# Substitutions in a minibinder against a formyltransferase domain-containing protein

The starting design is a 79-residue minibinder that rests two helices against its target, a formyltransferase domain-containing protein. All structures and binding outcomes here are computed rather than measured.

Target sequence: MNSALNCSITLSTKTAPVTACSNKLRIALFGSYYRGFHVLNEILDGPLHEKLHLVGVATDDPRSTFISRDKRVWQYPHTVVEATMVQDLAKRHNVPVFTGRVKTPEFYEIFEQEWRPDYCIMATFGQRIDPRLYNYPAAGFFNLHPSDNAGWPSRYAGGNPFKHLIQDNADFCVLTLHRVDDGFDTGERIAISERIYIPPGASVTDMHKTSSPLAAPLVRSHLQQVLQSKLNQVAAAK

Starting design: MIEVKIDKEEAELFVELVEEHLKEEYGMPDFKFEIENGDTVKIYKDDEPLTEEERKIVKEVVNFVAFVKGMKVKIVEED

Predicted complex (target, then binder):
């Protein structure tokens, strides 16, 4: 039996009884590895946690045959802890986890009927999402992507951006928070991180480790804006 | 040498994960691991005391693995 079936069963049994918080912003994370881990921890344990409801996590299982390894972080050496850290943390907090294909009737039903997110964030995820998913959340669907901050759209759009930044001998990069649309990491740019030094000889995995903590304040600041916008809308409707 | 107090049920898995992470992520395959009394993991090198950098990295890896797996650990300072 593959892990996708087990994760699907776990998602079905965990979401209904523990997540009935109607006044919180409902968030779904599509995230893996260090960036997904730091974003996940920010949502669960950051200063906004009482205003947020993490309703589900979609994450890679790099042992699944449908995960494209040759264009993703999983082509590089990684430990068991690194492969499982997002799902392990989510499960410890009783957050539903999905590791199957996200463009399937099974996932659409979970996403639209059980998770019902207001806001989605993607942080290192091995599957492309489609308009049915990225158009669903009312507050939007967003992604964190490394760039050289030399213009937008970034010339490092697409898979494995650290590999290309390193090959080009870039001295610095930033994480870019942007809206997800039908482009290849080219949607509306929302915010960027402070500059991240790329040391001579850095590996792709080094860059994931050193850059990922900076994902947390980017997401936090954007969530603060979304929460304030939601509060303003409620006030105007009164 | 670094000593880590841990629950007896978790010690073997803890050693496996820490050893793998040091080897694969940091390129440090030369550490030795012993479980004493079931609840104490000793991390050392045969030939020499651990350097300050080695101690820092081992502590970071121990804390990272413990956090991810939800394991309670206590690092016993050598000095």
């Amino acid at each position: 039996m593959n892990s996708a079936l087990n994760c699907s069963i776990t998602l079905s049994t965990k979401t209904a009884p523990v997540t009935a918080c109607s006044n919180k912003l409902r968030i779904a994370l599509f995230g893996s590895y260090y960036r997904g881990f730091h974003v996940l921890n920010e949502i669960l344990d950051g200063p906004l946690h009482e205003k947020l409801h993490l309703v589900g996590v979609a994450t890679d299982d790099p042992r699944s045959t449908f995960i494209s390894r040759d264009k993703r972080v999983w082509q590089y050496p990684h430990t068991v802890v690194e492969a499982t850290m997002v799902q392990d943390l989510a499960k410890r907090h009783n957050v539903p986890v999905f590791t199957g294909r996200v463009k399937t009737p099974e996932f659409y039903e979970i996403f639209e009927q059980e998770w019902r997110p207001d806001y989605c964030i993607m942080a290192t995820f091995g599957q492309r999402i489609d308009p049915r998913l990225y158009n669903y959340p009312a507050a939007g669907f967003f992604n964190l992507h490394p760039s050289d901050n030399a213009g937008w759209p970034s010339r490092y759009a697409g898979g494995n951006p650290f590999k290309h930044l390193i090959q080009d001998n870039a001295d610095f990069c930033v994480l870019t928070l942007h809206r997800v649309d039908d482009g290849f990491d080219t949607g509306e740019r929302i915010a960027i991180s402070e500059r991240i030094y790329i040391p001579p000889g850095a590996s792709v995995t080094d860059m994931h480790k050193t850059s990922s903590p900076l994902a947390a304040p980017l997401v936090r600041s954007h969530l603060q804006q979304v929460l304030q916008s939601k509060l303003n809308q409620v006030a105007a409707a009164k | 040498m670094i000593e880590v107090k841990i629950d007896k049920e978790e010690a073997e898995l803890f050693v496996e994960l820490v050893e793998e992470h040091l080897k694969e992520e940091y390129g440090m395959p030369d550490f030795k691991f012993e479980i004493e009394n079931g609840d104490t993991v000793k991390i050392y090198k045969d030939d020499e005391p651990l350097t300050e950098e080695e101690r820092k990295i081992v502590k970071e890896v121990v804390n990272f693995v413990a956090f991810v797996k939800g394991m309670k650990v206590k690092i016993v300072e050598e000095d």

Binder helix 1 lies along target T79 to E82 and reaches K209. Helix 2 covers a hydrophobic patch formed by target Y34, F37, V81 and M85, with polar contacts to D88 and R92. Each candidate is built on and compared with the template, the best design so far.

## F67S + V68W

In helix 2, F67 and V68 both pack against target F37 and hydrogen-bond to R92 through their backbones; V68 also meets V81 and M85. The pair is a probable impairment to binding. No reliable pose emerges. Serine may leave F37 uncovered, or tryptophan may crowd the patch. The template stays.

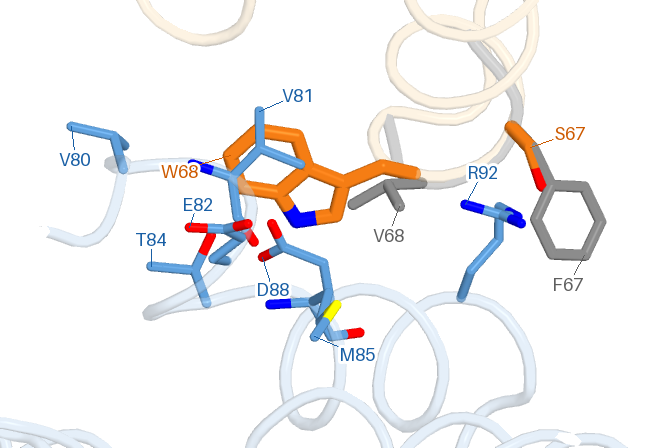
F67S + V68W laid onto the template's pose near target V81, M85 and R92, with old side chains gray, new ones orange and target residues blue. Here and below, any dashes link polar atoms that lie close in one sampled model; the text follows the consensus of the predictions, so the two can differ.

## V65L + F67T

Binder V65 only grazes target V81, while F67 rests on F37. This candidate's predicted binding underperforms the template's, and it is dropped. Its placement is uncertain, but threonine, like serine, plausibly offers F37 too little nonpolar surface.

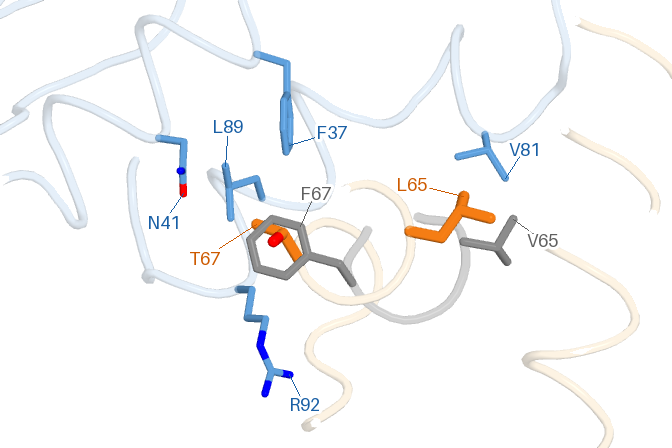
V65L + F67T near target F37, N41 and V81.

## E20A + K69E

Binder E20 packs against target T79 and V80 and hydrogen-bonds to the V80 backbone; K69 forms a salt bridge with D88. With both substitutions, affinity is expected to fall, so the template holds. No dependable pose results. Alanine has no side-chain hydrogen bond to offer, and glutamate would likely repel D88.

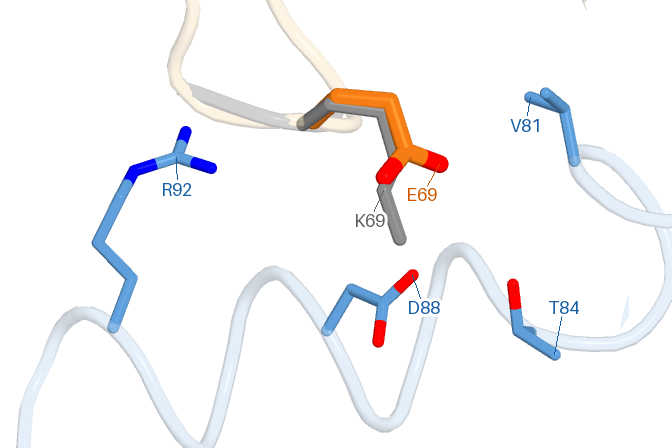
K69E laid onto the template's pose near target D88 and R92.

## Y26D + V65Y

Binder Y26, in helix 1, has no stable target contact, and V65 brushes target V81. The candidate likely ranks below the template and is discarded. Its binding mode is unresolved, and such sparse original contacts do not explain the loss.

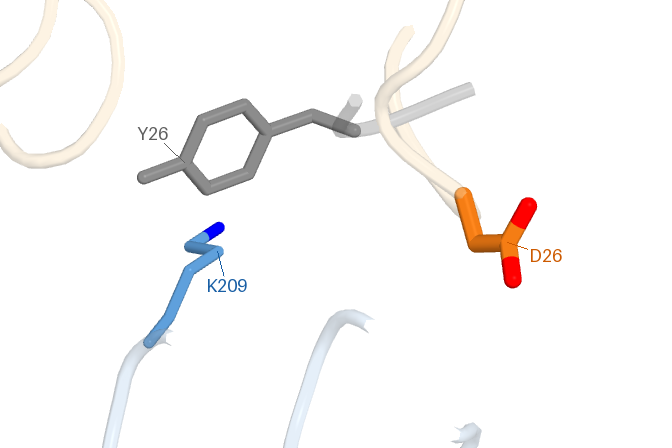
Y26D laid onto the template's pose near target K209.

## E20Y + E25L

Binder E20 holds the target's V80 backbone. E25 forms a salt bridge with target K209 but sits close to the like-charged E82. The predicted outcome is a loss of binding, leaving the template unchanged. With no trustworthy pose, one possibility is that losing both polar contacts outweighs any relief of repulsion.

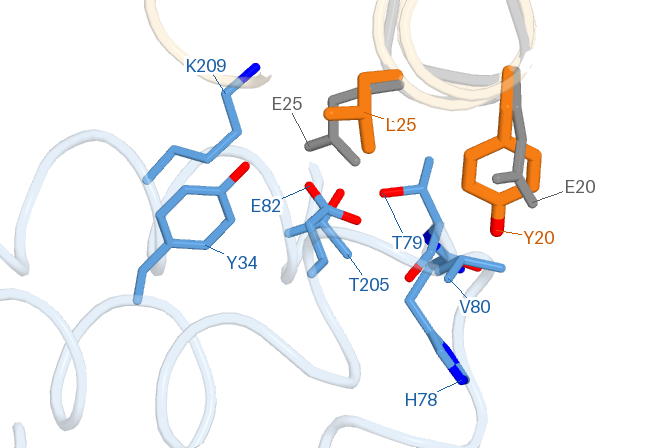
E20Y + E25L laid onto the template's pose near target T79, V80, E82 and K209.

## F64R + K69R

Binder F64 sits against target Y34, V81 and M85, and K69 pairs with D88. These substitutions probably impair binding and are not kept. The candidate cannot be placed confidently. K69R preserves the charge, so the likelier problem is F64R bringing a charge into a hydrophobic patch.

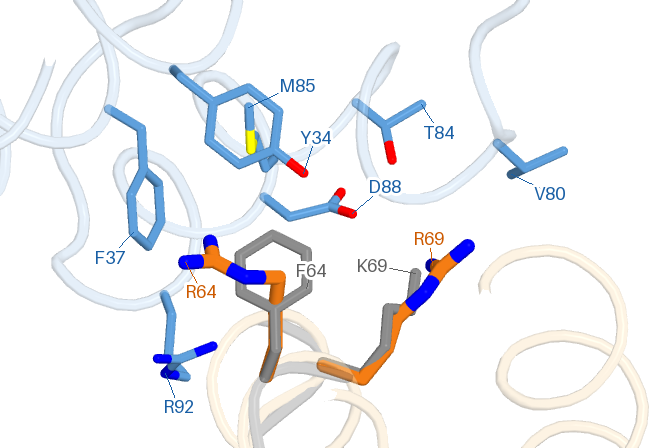
F64R + K69R laid onto the template's pose near target Y34, M85 and D88.

## L17I + E25Y

In helix 1, L17 contacts target V80 and V81, and E25 lies between E82 and K209. Modelled binding falls short of the template's, which remains in use. The pose is again unclear. Branched isoleucine may fit the valines less well, or tyrosine may be too bulky for this charged site.

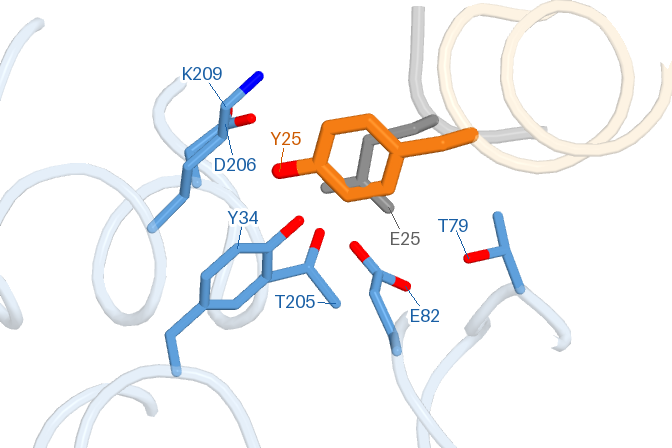
E25Y near target E82, T205 and K209.

## E24A + V65K

Binder E24 and V65 make only marginal contact, with target T79 and V81 respectively. Affinity is predicted to drop, and neither substitution is retained. No firm pose is available to explain this, though lysine may be poorly suited to a spot beside nonpolar V81.

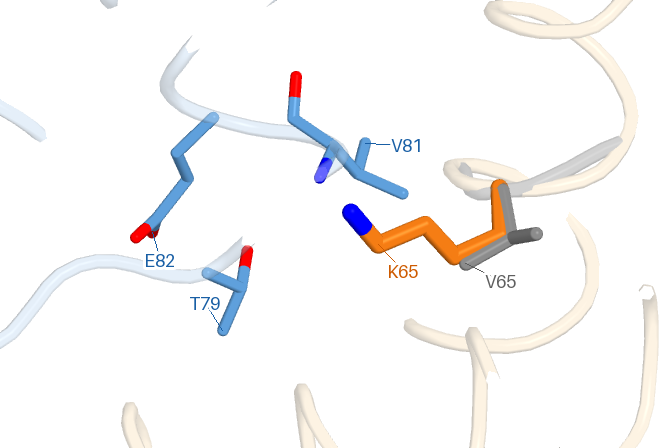
V65K laid onto the template's pose near target T79, V81 and E82.

## E25Q + F64L

Binder E25 is attracted to target K209 and faces the negative charge of E82, while F64 covers Y34, V81 and M85. This candidate is predicted to rank far above the template and replaces it.

Q25 gives up the salt bridge, packs against target E82 and hydrogen-bonds to both E82 and the P77 backbone. L64 only skims Y34 and M85, and binder L17 loses contact with V81. The amide plausibly turns a repulsion into hydrogen bonding, although its effect cannot be separated from that of F64L.

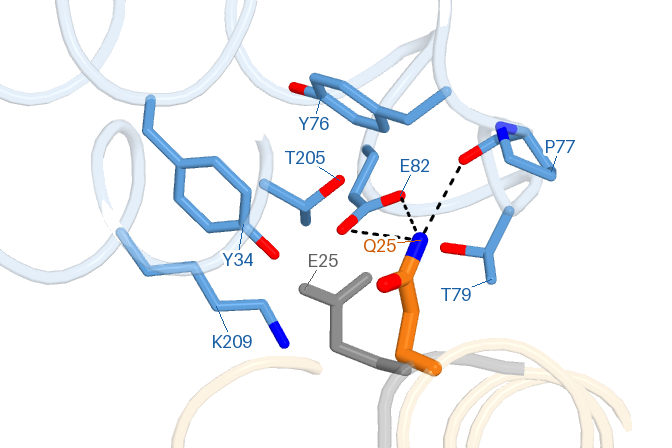
E25Q near target P77, E82 and K209.

## E20R + V65T

In the new template, E20 still binds the target's V80 backbone and V65 lies at the edge of V81. The computed outcome is a large loss of binding, so the template stands. No credible pose is found. Arginine cannot accept a backbone hydrogen bond as glutamate can, which may contribute.

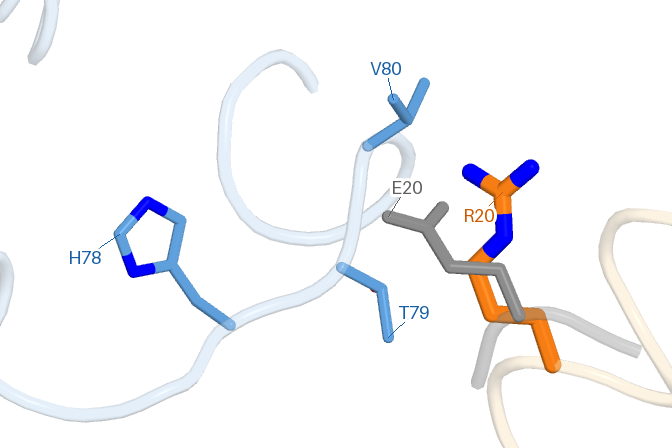
E20R near target H78, T79 and V80.

## Q25K + L64Y

Binder Q25 hydrogen-bonds to target P77 and E82, and L64 lightly contacts Y34 and M85. The pair is a probable setback and is not adopted.

K25 forms a salt bridge with target E82 and packs against T79, but loses the P77 bond. Y64 packs against Y34 and M85, binder L17 regains V81, and binder Y26 hydrogen-bonds to K209. These additions evidently do not compensate; the P77 bond, or a smaller residue at 64, may matter more.

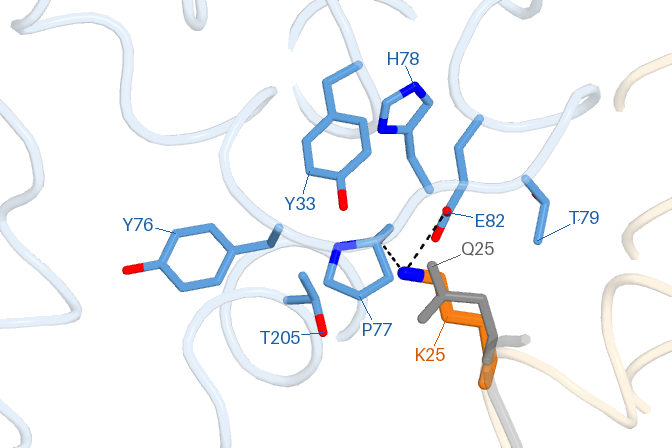
Q25K near target P77, T79 and E82.

## H21N + Y26N

Binder H21 hydrogen-bonds to target T79 and packs against T79, V81 and E82; Y26 now just reaches K209. Predicted binding trails the template's by a wide margin, and the candidate is set aside. Its pose is indeterminate. Asparagine may be too small to reproduce the histidine ring's bonding and packing.

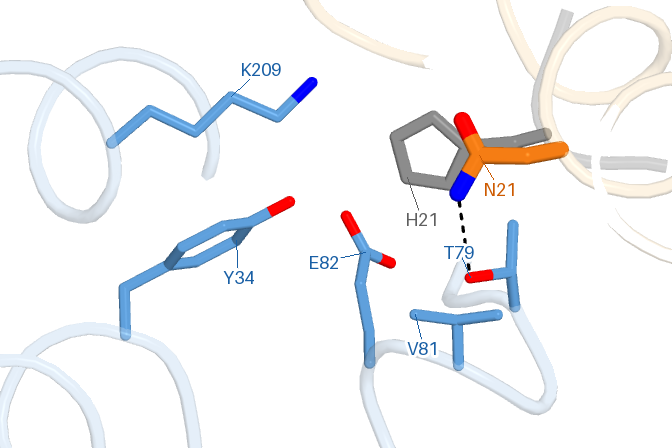
H21N near target T79, V81 and E82.

## E24I + D47G

Binder E24 makes glancing contact with target T79, and D47 lies in a binder loop with no stable target contact. With both substitutions, affinity is expected to rise, and this candidate becomes the template.

I24 packs against target P77 and T79, and binder L17 recovers V81, while G47 makes no lasting contact. A nonpolar side chain probably suits the proline ring and threonine methyl group, though an indirect contribution from D47G remains possible.

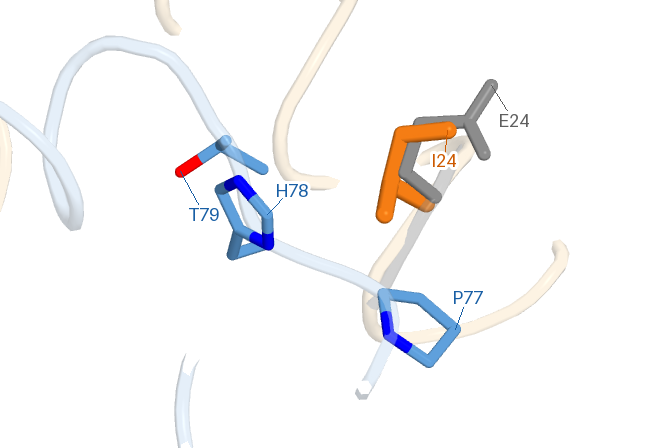
E24I near target P77, H78 and T79.

## E12K + F67M

Binder E12, in helix 1, has no persistent target contact. F67 now packs against target F37 and N41, with its backbone bonded to R92. The candidate likely ranks alongside the template, which is retained. M67 loses N41 but keeps F37 and R92, and K12 gains no contact. A long hydrophobic side chain appears sufficient to cover F37.

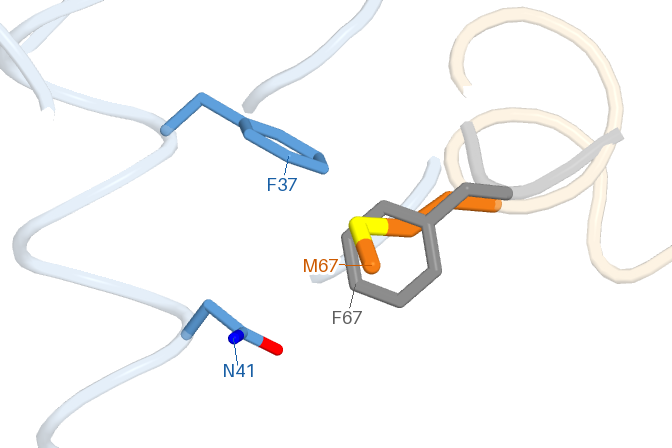
F67M near target F37 and N41.

## Q25H + F67I

Binder Q25 links target P77 and E82, while F67 contacts F37, N41 and R92. The predicted result is weaker binding, so the template persists.

H25 keeps the E82 hydrogen bond and reaches target T205, and binder H21 gains a bond to K209. However, H25 loses P77 and I67 loses N41. Since M67 also lacks N41 at no apparent cost, the missing P77 bond is the stronger suspect, though isoleucine's shape may also matter.

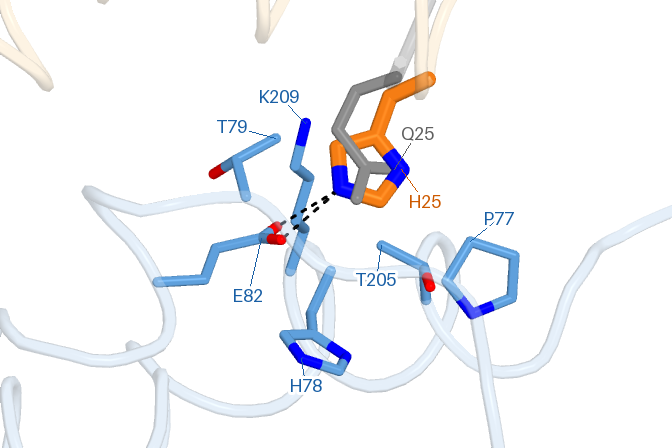
Q25H near target P77, E82 and T205.

## E20D + V65A

Binder E20 contacts target T79 and V80, including the V80 backbone, and V65 grazes V81. The pair probably impairs binding severely and is not carried forward. D20 retains T79 but loses V80 entirely, while A65 still brushes V81. Aspartate has the same charge but is one carbon shorter, suggesting that reach matters here.

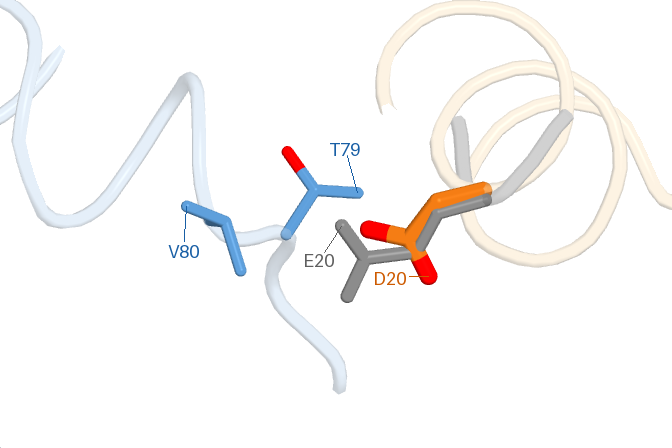
E20D near target T79 and V80.

## The final design and what the target favors

The best design carries E24I + E25Q + D47G + F64L. It is predicted to bind far better than the starting design, with a confidently modelled interface in which L64 packs against target V81.

Final design: MIEVKIDKEEAELFVELVEEHLKIQYGMPDFKFEIENGDTVKIYKDGEPLTEEERKIVKEVVNLVAFVKGMKVKIVEED

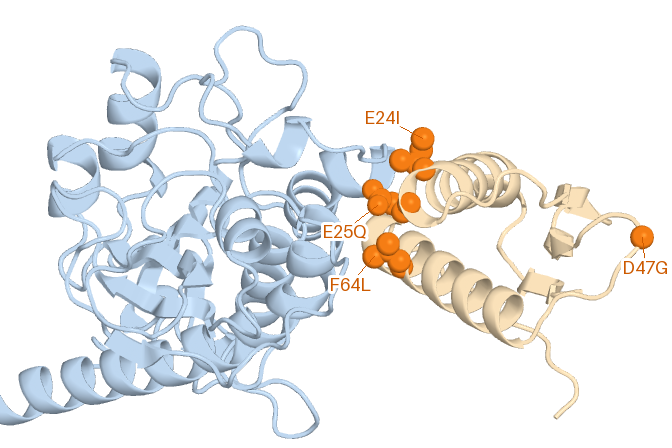
The final complex, with the target pale blue, the binder pale orange and side chains that differ from the start as orange spheres.

Because substitutions come in pairs, individual preferences are inferences. In helix 1, the predictions favor glutamate at 20 to reach the target's V80 backbone, histidine at 21 against T79, a nonpolar residue at 24 over P77, and a neutral amide at 25 bridging P77 and E82. Binder L17 covers target V80 and V81.

In helix 2, they favor compact hydrophobic residues at 64 and 68 on the target's V81 and M85 patch, phenylalanine or methionine at 67 against F37, and lysine at 69 opposite D88. The backbones of 67 and 68 engage target R92.

The predictions argue against shortening or replacing binder E20, placing acids opposite target E82 or D88, bringing charges into the hydrophobic patch, and using small polar residues at binder position 67. New contacts may not repay the loss of hydrogen bonds to the target's loop and the backbone beside it.